A tryptophan stands out on the strands of this target, its broad indole ring set among charged and polar neighbours. The protein is an Asgard group single-stranded DNA binding protein with an Ssb-like OB fold, and its designed partner is a 70-residue helical minibinder.

Target sequence: MLERFPYLKISDVEIGEDVPELAVRVMKVGHPRIIRTRTGKKTQLTEVLLGDETGTTILTLWGFREAEDLAAGKIIKITDGWAKEWQGKMQLTLGRSGKMEEVPDDGTIPSTREIIEENKEDKHIK

Starting binder: DDDDEEIAESIADWLIFRIETGFIDREYFAGLSEDEMREYARAYAEFFGDDLDVDIFERAFRRIWRELRA

Folding the sequences together gives this model.
Amino acid sequence: MLERFPYLKISDVEIGEDVPELAVRVMKVGHPRIIRTRTGKKTQLTEVLLGDETGTTILTLWGFREAEDLAAGKIIKITDGWAKEWQGKMQLTLGRSGKMEEVPDDGTIPSTREIIEENKEDKHIK
Amino acid sequence: DDDDEEIAESIADWLIFRIETGFIDREYFAGLSEDEMREYARAYAEFFGDDLDVDIFERAFRRIWRELRA
Repeated sequence: MLERFPYLKISDVEIGEDVPELAVRVMKVGHPRIIRTRTGKKTQLTEVLLGDETGTTILTLWGFREAEDLAAGKIIKITDGWAKEWQGKMQLTLGRSGKMEEVPDDGTIPSTREIIEENKEDKHIK
Repeated sequence: DDDDEEIAESIADWLIFRIETGFIDREYFAGLSEDEMREYARAYAEFFGDDLDVDIFERAFRRIWRELRA
């Protein structure tokens, strides 16, 4: 009988390392943005605010992915993601091998409102 | 009239998203000198890891930076 590894929490993710499995609530989906590379190719950038009971982060999506698969309130699982740092904050990308998929909300991750309230208290304490 | 202005506007809207979500501190960004703002924009483009057009990033960041300082 195989046991599932528990998902990481945002605070457990180590910068500069792979993110094997992370389950998070989608808190806000940015509108897709068009940008241009130095070679002249156009690509699409979409950013998504994610959260759990330990914090929030931003997931950066490249390419012409549709935001229709993401919506505020959903739970997603990120597999084989990559963690980067910006100004002391961890941020995520899928990289070459990462995937994301919606998973059922089993109640283990707080609501968006609860996450926002917990983040306010953490900032206030600091 | 060219694609440069549309792309710069798209980047500026993306920067606003980051400011609104708190991942870029509004007062920190508005408090940068012009040289610091240009380096910030360049570092941001490089953070994404692709060979992005840094000049368009600087144009977009400068527009928002000026607006926040007005």

That tryptophan is the target's W86. The starting binder, which has no reliably modelled position on the target, is the first lead, and each mutant is made from the current lead and compared with it. All structures and binding effects here come from computation, and none has been measured.

## Mutant 1: E20D and D53K

Together, E20D and D53K are expected to reduce affinity. One shortens an acidic side chain in the binder's helix 1, and the other reverses a loop charge. Neither design docks convincingly, so contacts cannot explain the difference.

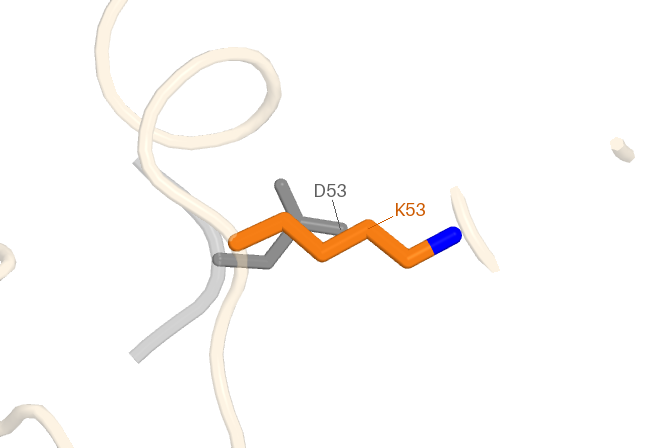
D53K with the old binder laid onto the new pose, old side chain gray and new orange; target residues, blue in other close-ups, are too distant to draw. Each close-up shows one of several predicted models, with close polar atoms joined by dashes; a bond that most other predictions lack is treated as absent in the text.

## Mutant 2: D51E

D51E scores below the starting design. The loop residue keeps its charge and grows by a methylene, but the binder's placement remains uncertain, leaving the cause open.

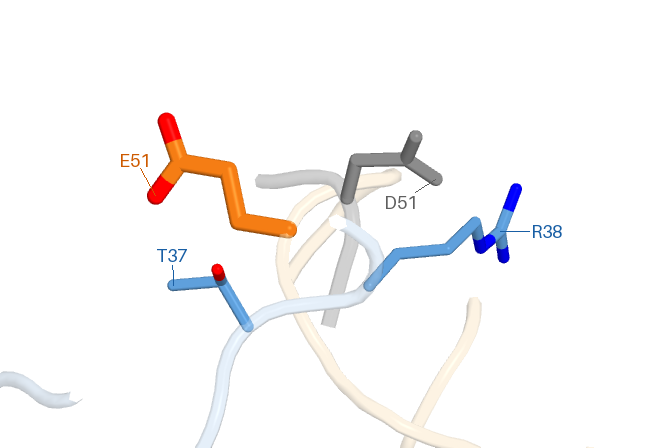
D51E beside target T37 and R38.

## Mutant 3: G49N

With G49N, predicted affinity rises sharply. The binder now takes a defined position, with its loop residue N49 resting against target W62. Asparagine offers the ring a side chain where glycine has none, and may also limit the loop's flexibility. This mutant becomes the current lead.

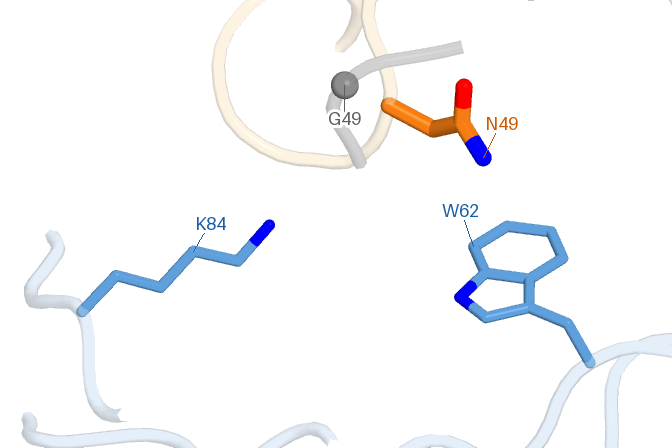
G49N with target W62 and K84.

## Mutant 4: R18A and D51E

R18A with D51E is predicted to be damaging. From helix 1, R18 forms a salt bridge with target E47 and a hydrogen bond with target Q91, whereas alanine makes no lasting contact. Binder E51 preserves the aspartate's contacts with target T37 and R38, so the missing arginine is the likelier cause.

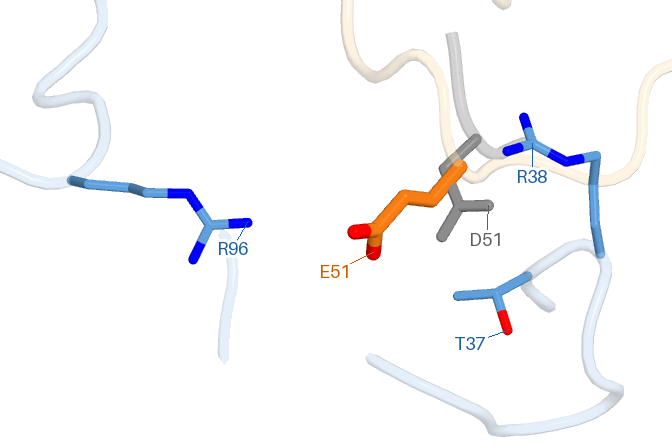
D51E among target T37, R38 and R96.

## Mutant 5: F47A and N49R

After F47A and N49R, predicted binding is weaker. In helix 3, F47 lies against target K84, E85, W86 and Q91. Alanine retains only the W86 contact and the backbone hydrogen bond to K84. Since binder R49 still meets target W62, losing the phenyl ring probably matters more.

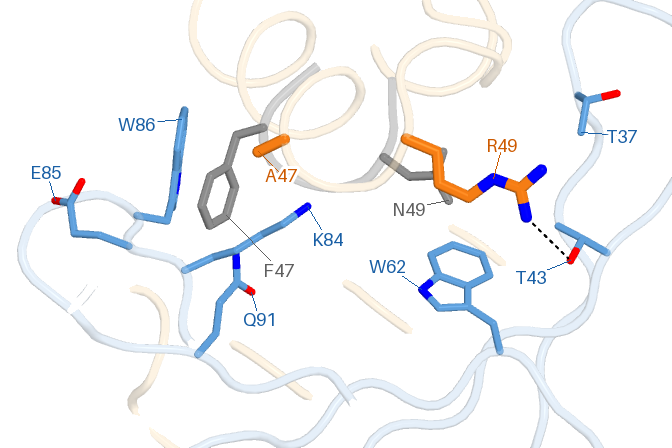
F47A and N49R, with target residues including W62, K84, W86 and Q91.

## Mutant 6: D3L and D4N

D3L plus D4N is expected to reduce affinity greatly. At the start of helix 1, D3 pairs with target K42 and D4 with target R36. Neutral replacements cannot form these salt bridges, and the binder's position becomes uncertain, suggesting that this acidic tip helps anchor it.

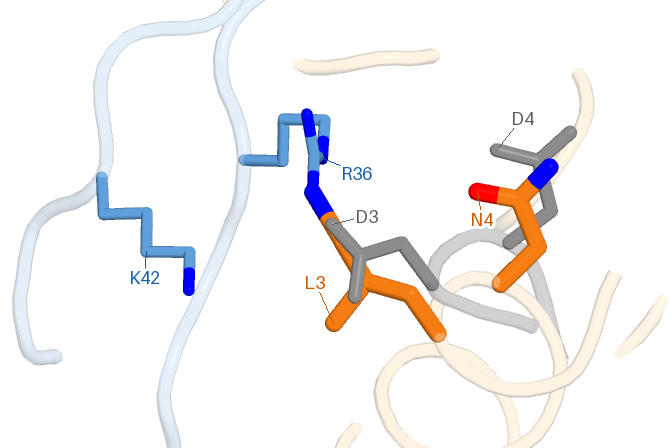
D3L and D4N near target R36 and K42.

## Mutant 7: D3E, S10N and Y28I

The combination of D3E, S10N and Y28I scores far above the current lead, and all three carry forward. The longer E3 bridges to target R36 as well as K42. Binder N10 keeps serine's hydrogen bond to the backbone of target I34, while in helix 2, I28 gives up tyrosine's glancing contact with target Q87. Glutamate's reach is a plausible explanation, though no substitution is tested alone.

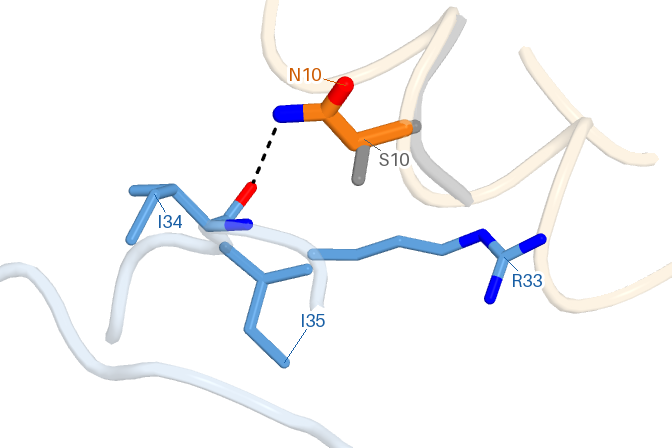
S10N alongside target R33, I34 and I35.

## Mutant 8: N10I and L52D

With N10I and L52D, predicted affinity falls steeply, and no dependable binding mode remains. Isoleucine's side chain cannot reproduce the hydrogen bond from N10 to target I34. In the loop, aspartate puts a charge where L52 touches the hydrophobic target I35. Either could be responsible.

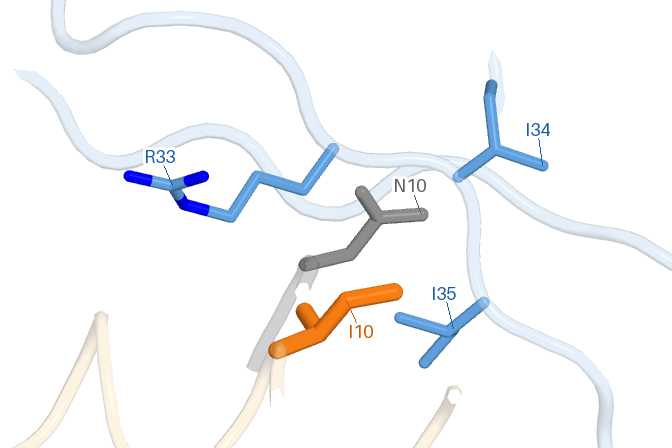
N10I with target R33, I34 and I35.

## Mutant 9: F23M and D51K

F23M and D51K together are predicted to be severely damaging, leaving the binder without a clear placement. The loop ring of F23 normally covers target T57, I58 and K89, while binder D51 contacts target T37 and forms a salt bridge and backbone hydrogen bond with R38. Flexible methionine may fit less well, and lysine may repel that arginine.

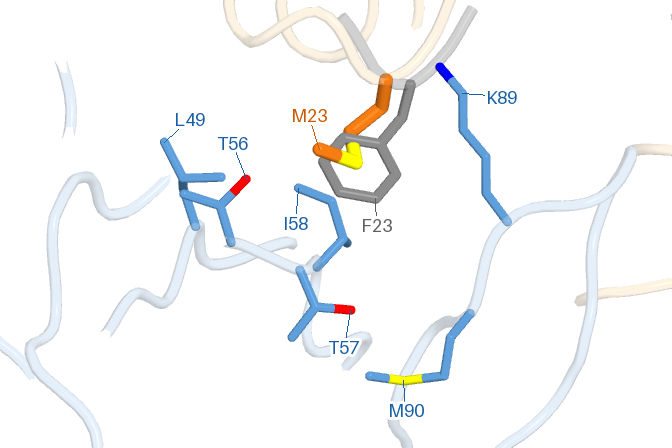
F23M amid target residues including T57, I58 and K89.

## Mutant 10: F47R and F48N

F47R with F48N scores far below the current lead. Like alanine earlier, R47 keeps its backbone bond to target K84 but packs only against W86. Binder F48 sits on target L45, T60 and W62 and also bonds to K84 through its backbone, whereas N48 merely grazes the surface. Polar side chains appear to be poor replacements for this hydrophobic pair in helix 3.

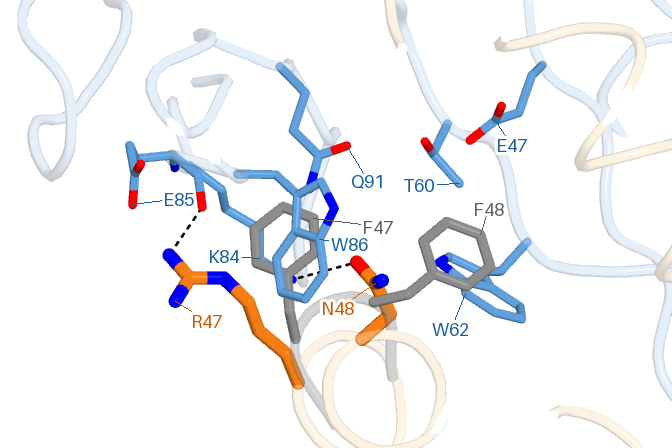
F47R and F48N, with target residues including T60, W62, K84 and W86.

## Mutant 11: Y44F

Y44F leaves predicted affinity about the same and is not adopted. Either ring in helix 3 lies against target W86, so the hydroxyl looks dispensable. Elsewhere, binder R18 trades a hydrogen bond to target T60 for contact with I58, and binder F48 loses its links to target L45 and K84.

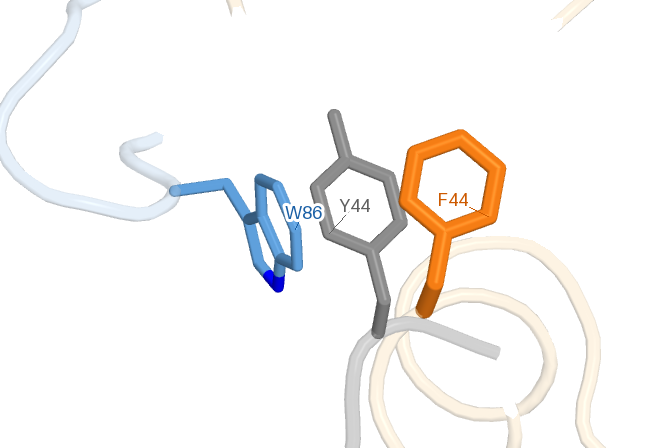
Y44F next to target W86.

## Mutant 12: F48L

F48L is predicted to be tolerated, with no clear gain, so the current lead stays. Leucine keeps the contact with target W62 and the backbone bond to K84, but no longer reaches L45 or T60. New contacts, including binder L52 against target W62, may compensate.

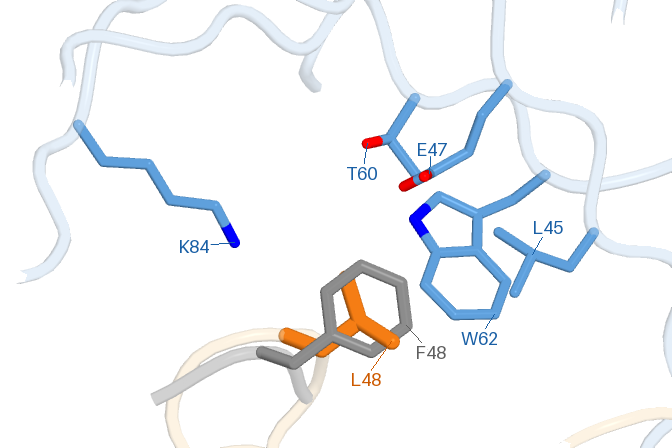
F48L with target L45, E47, T60, W62 and K84.

## Mutant 13: R18H, L52D and D53Y

For R18H, L52D and D53Y combined, predicted binding is much weaker, and the docking becomes unreliable. Histidine, shorter and mostly neutral, is unlikely to replace arginine's bonds to target E47, T60 and Q91. Aspartate again removes the leucine beside target I35. Binder D53 only brushes target R36, T37 and R38, but its share in the result cannot be separated.

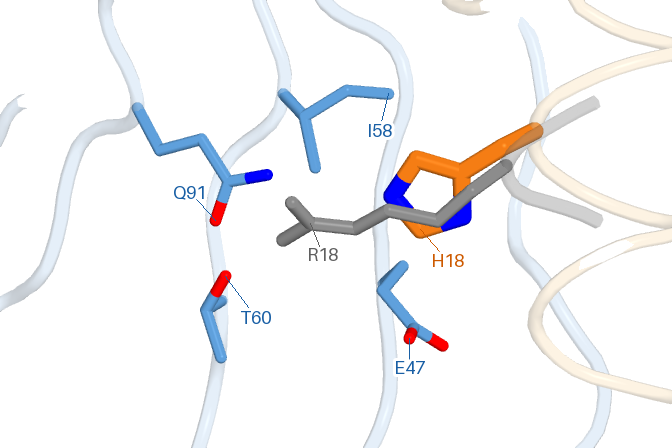
R18H near target E47, I58, T60 and Q91.

## Mutant 14: A43D

A43D is expected to reduce affinity. Both side chains in helix 3 only skim target W86, but the mutant loses the hydrogen bond from binder Y40 to that tryptophan, among other shifts. A carboxylate may unsettle this largely aromatic patch.

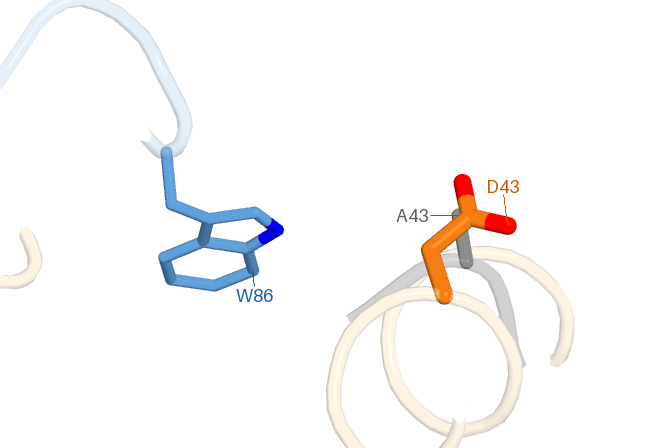
A43D beside target W86.

## Mutant 15: D13G and I28R

D13G with I28R is predicted to be advantageous, and the mutant becomes the current lead. In helix 1, D13 leans on target R33, which glycine hardly reaches. Binder position 28 makes no persistent target contact before or after. The contacts do not explain this gain.

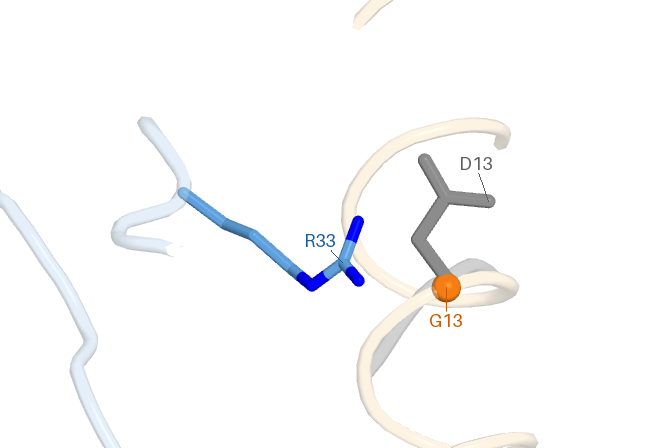
D13G next to target R33.

## Mutant 16: Y44F and D51E

Y44F plus D51E scores about level with the current lead and is set aside. Binder F44 still meets target W86, and binder E51 keeps the contact with target T37 and the backbone hydrogen bond to R38. A bond between backbones can plausibly accommodate either acidic side chain.

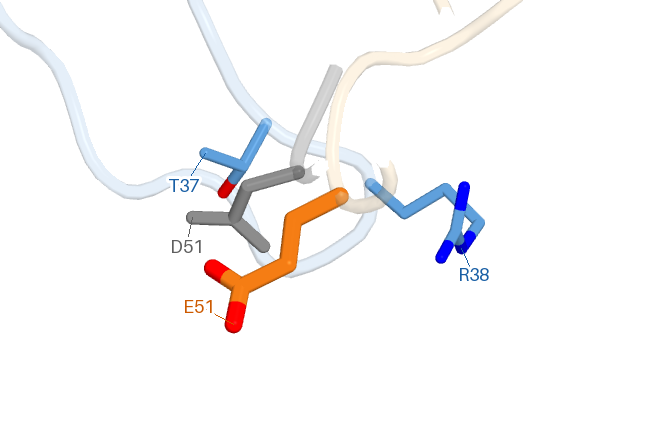
D51E with target T37 and R38.

## Mutant 17: F48A and L52K

With F48A and L52K, predicted affinity falls a long way. Alanine gives up the packing against target L45 and T60 and the backbone bond to K84, and scarcely reaches W62. Binder F47 also loses its bond to target K84. Binder position 52 has only marginal contacts in either design, which points toward lost bulk at 48, though lysine may contribute.

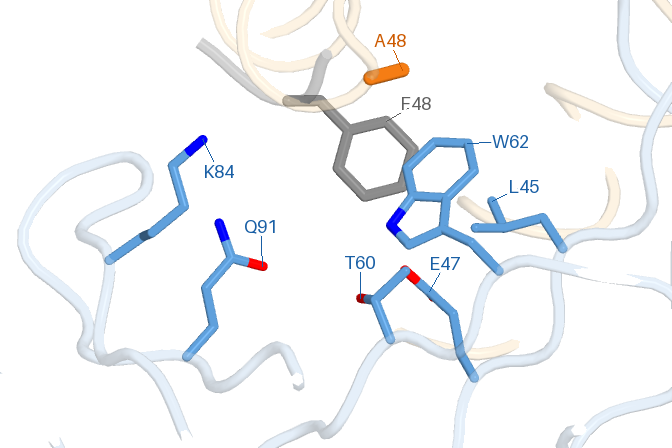
F48A among target residues including L45, T60, W62 and K84.

## Mutant 18: Y44F and F48L

Combined, Y44F and F48L are expected to enhance affinity, and both are kept. F44 stays against target W86, while L48 retains target W62 and the backbone bond to K84. Binder I7, R18 and A43 gain packing against target I34, I58 and W86 respectively, although R18 loses its bond to target T60. Each substitution is neutral alone on an earlier lead, so the pair may let this version settle more snugly.

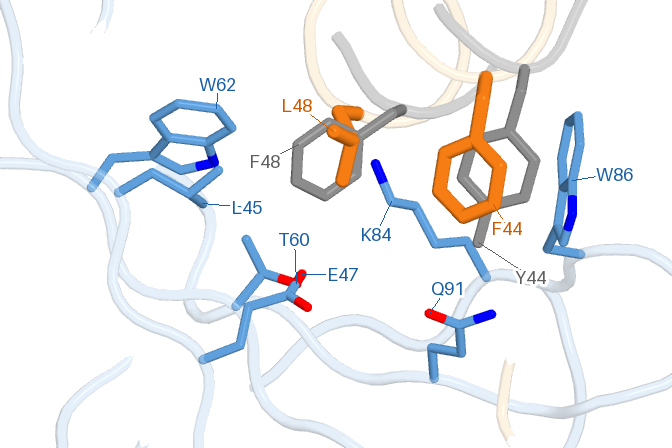
F48L and Y44F, with target residues including W62, K84 and W86.

## What this target wants

Mutant 18 is the best design overall, with predicted binding far stronger than at the start and a confidently modelled interface. It carries D3E, S10N, D13G, Y28R, Y44F, F48L and G49N.

Final binder: DDEDEEIAENIAGWLIFRIETGFIDRERFAGLSEDEMREYARAFAEFLNDDLDVDIFERAFRRIWRELRA

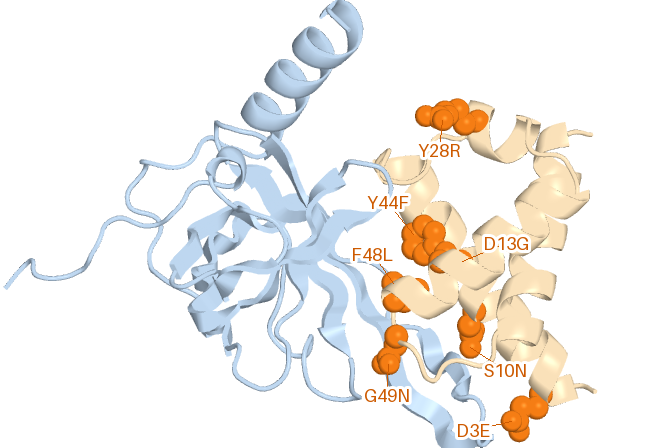
The final complex, with the target pale blue, the binder pale orange and side chains that differ from the start as orange spheres.

The predictions favor hydrophobic cover for the target's W86 and W62. Binder Y40, A43, F44 and F47 gather around the first, and L48 and L52 meet the second, alongside N49. Position 47 appears to want a ring, while 48 accepts leucine or phenylalanine. Asparagine in place of glycine at 49 is the only gain traced to a single substitution.

Around these patches, the models favor matched charges and hydrogen bonds: acids at binder positions 3 and 4 for target R36 and K42, arginine at 18 for target E47, and a polar side chain at 10 for the backbone of target I34. Binder W14 and F17 add aromatic packing near target E47, F23 covers target T57 and I58, and the acidic loop around binder D51 pairs with the backbone of target R36 and R38.

The changes to avoid, mostly inferred from combined substitutions, are neutralizing the binder's acidic tip, removing R18, putting alanine or polar residues at 47 and 48, introducing charge at 43 or 52, and facing target R38 with lysine at 51.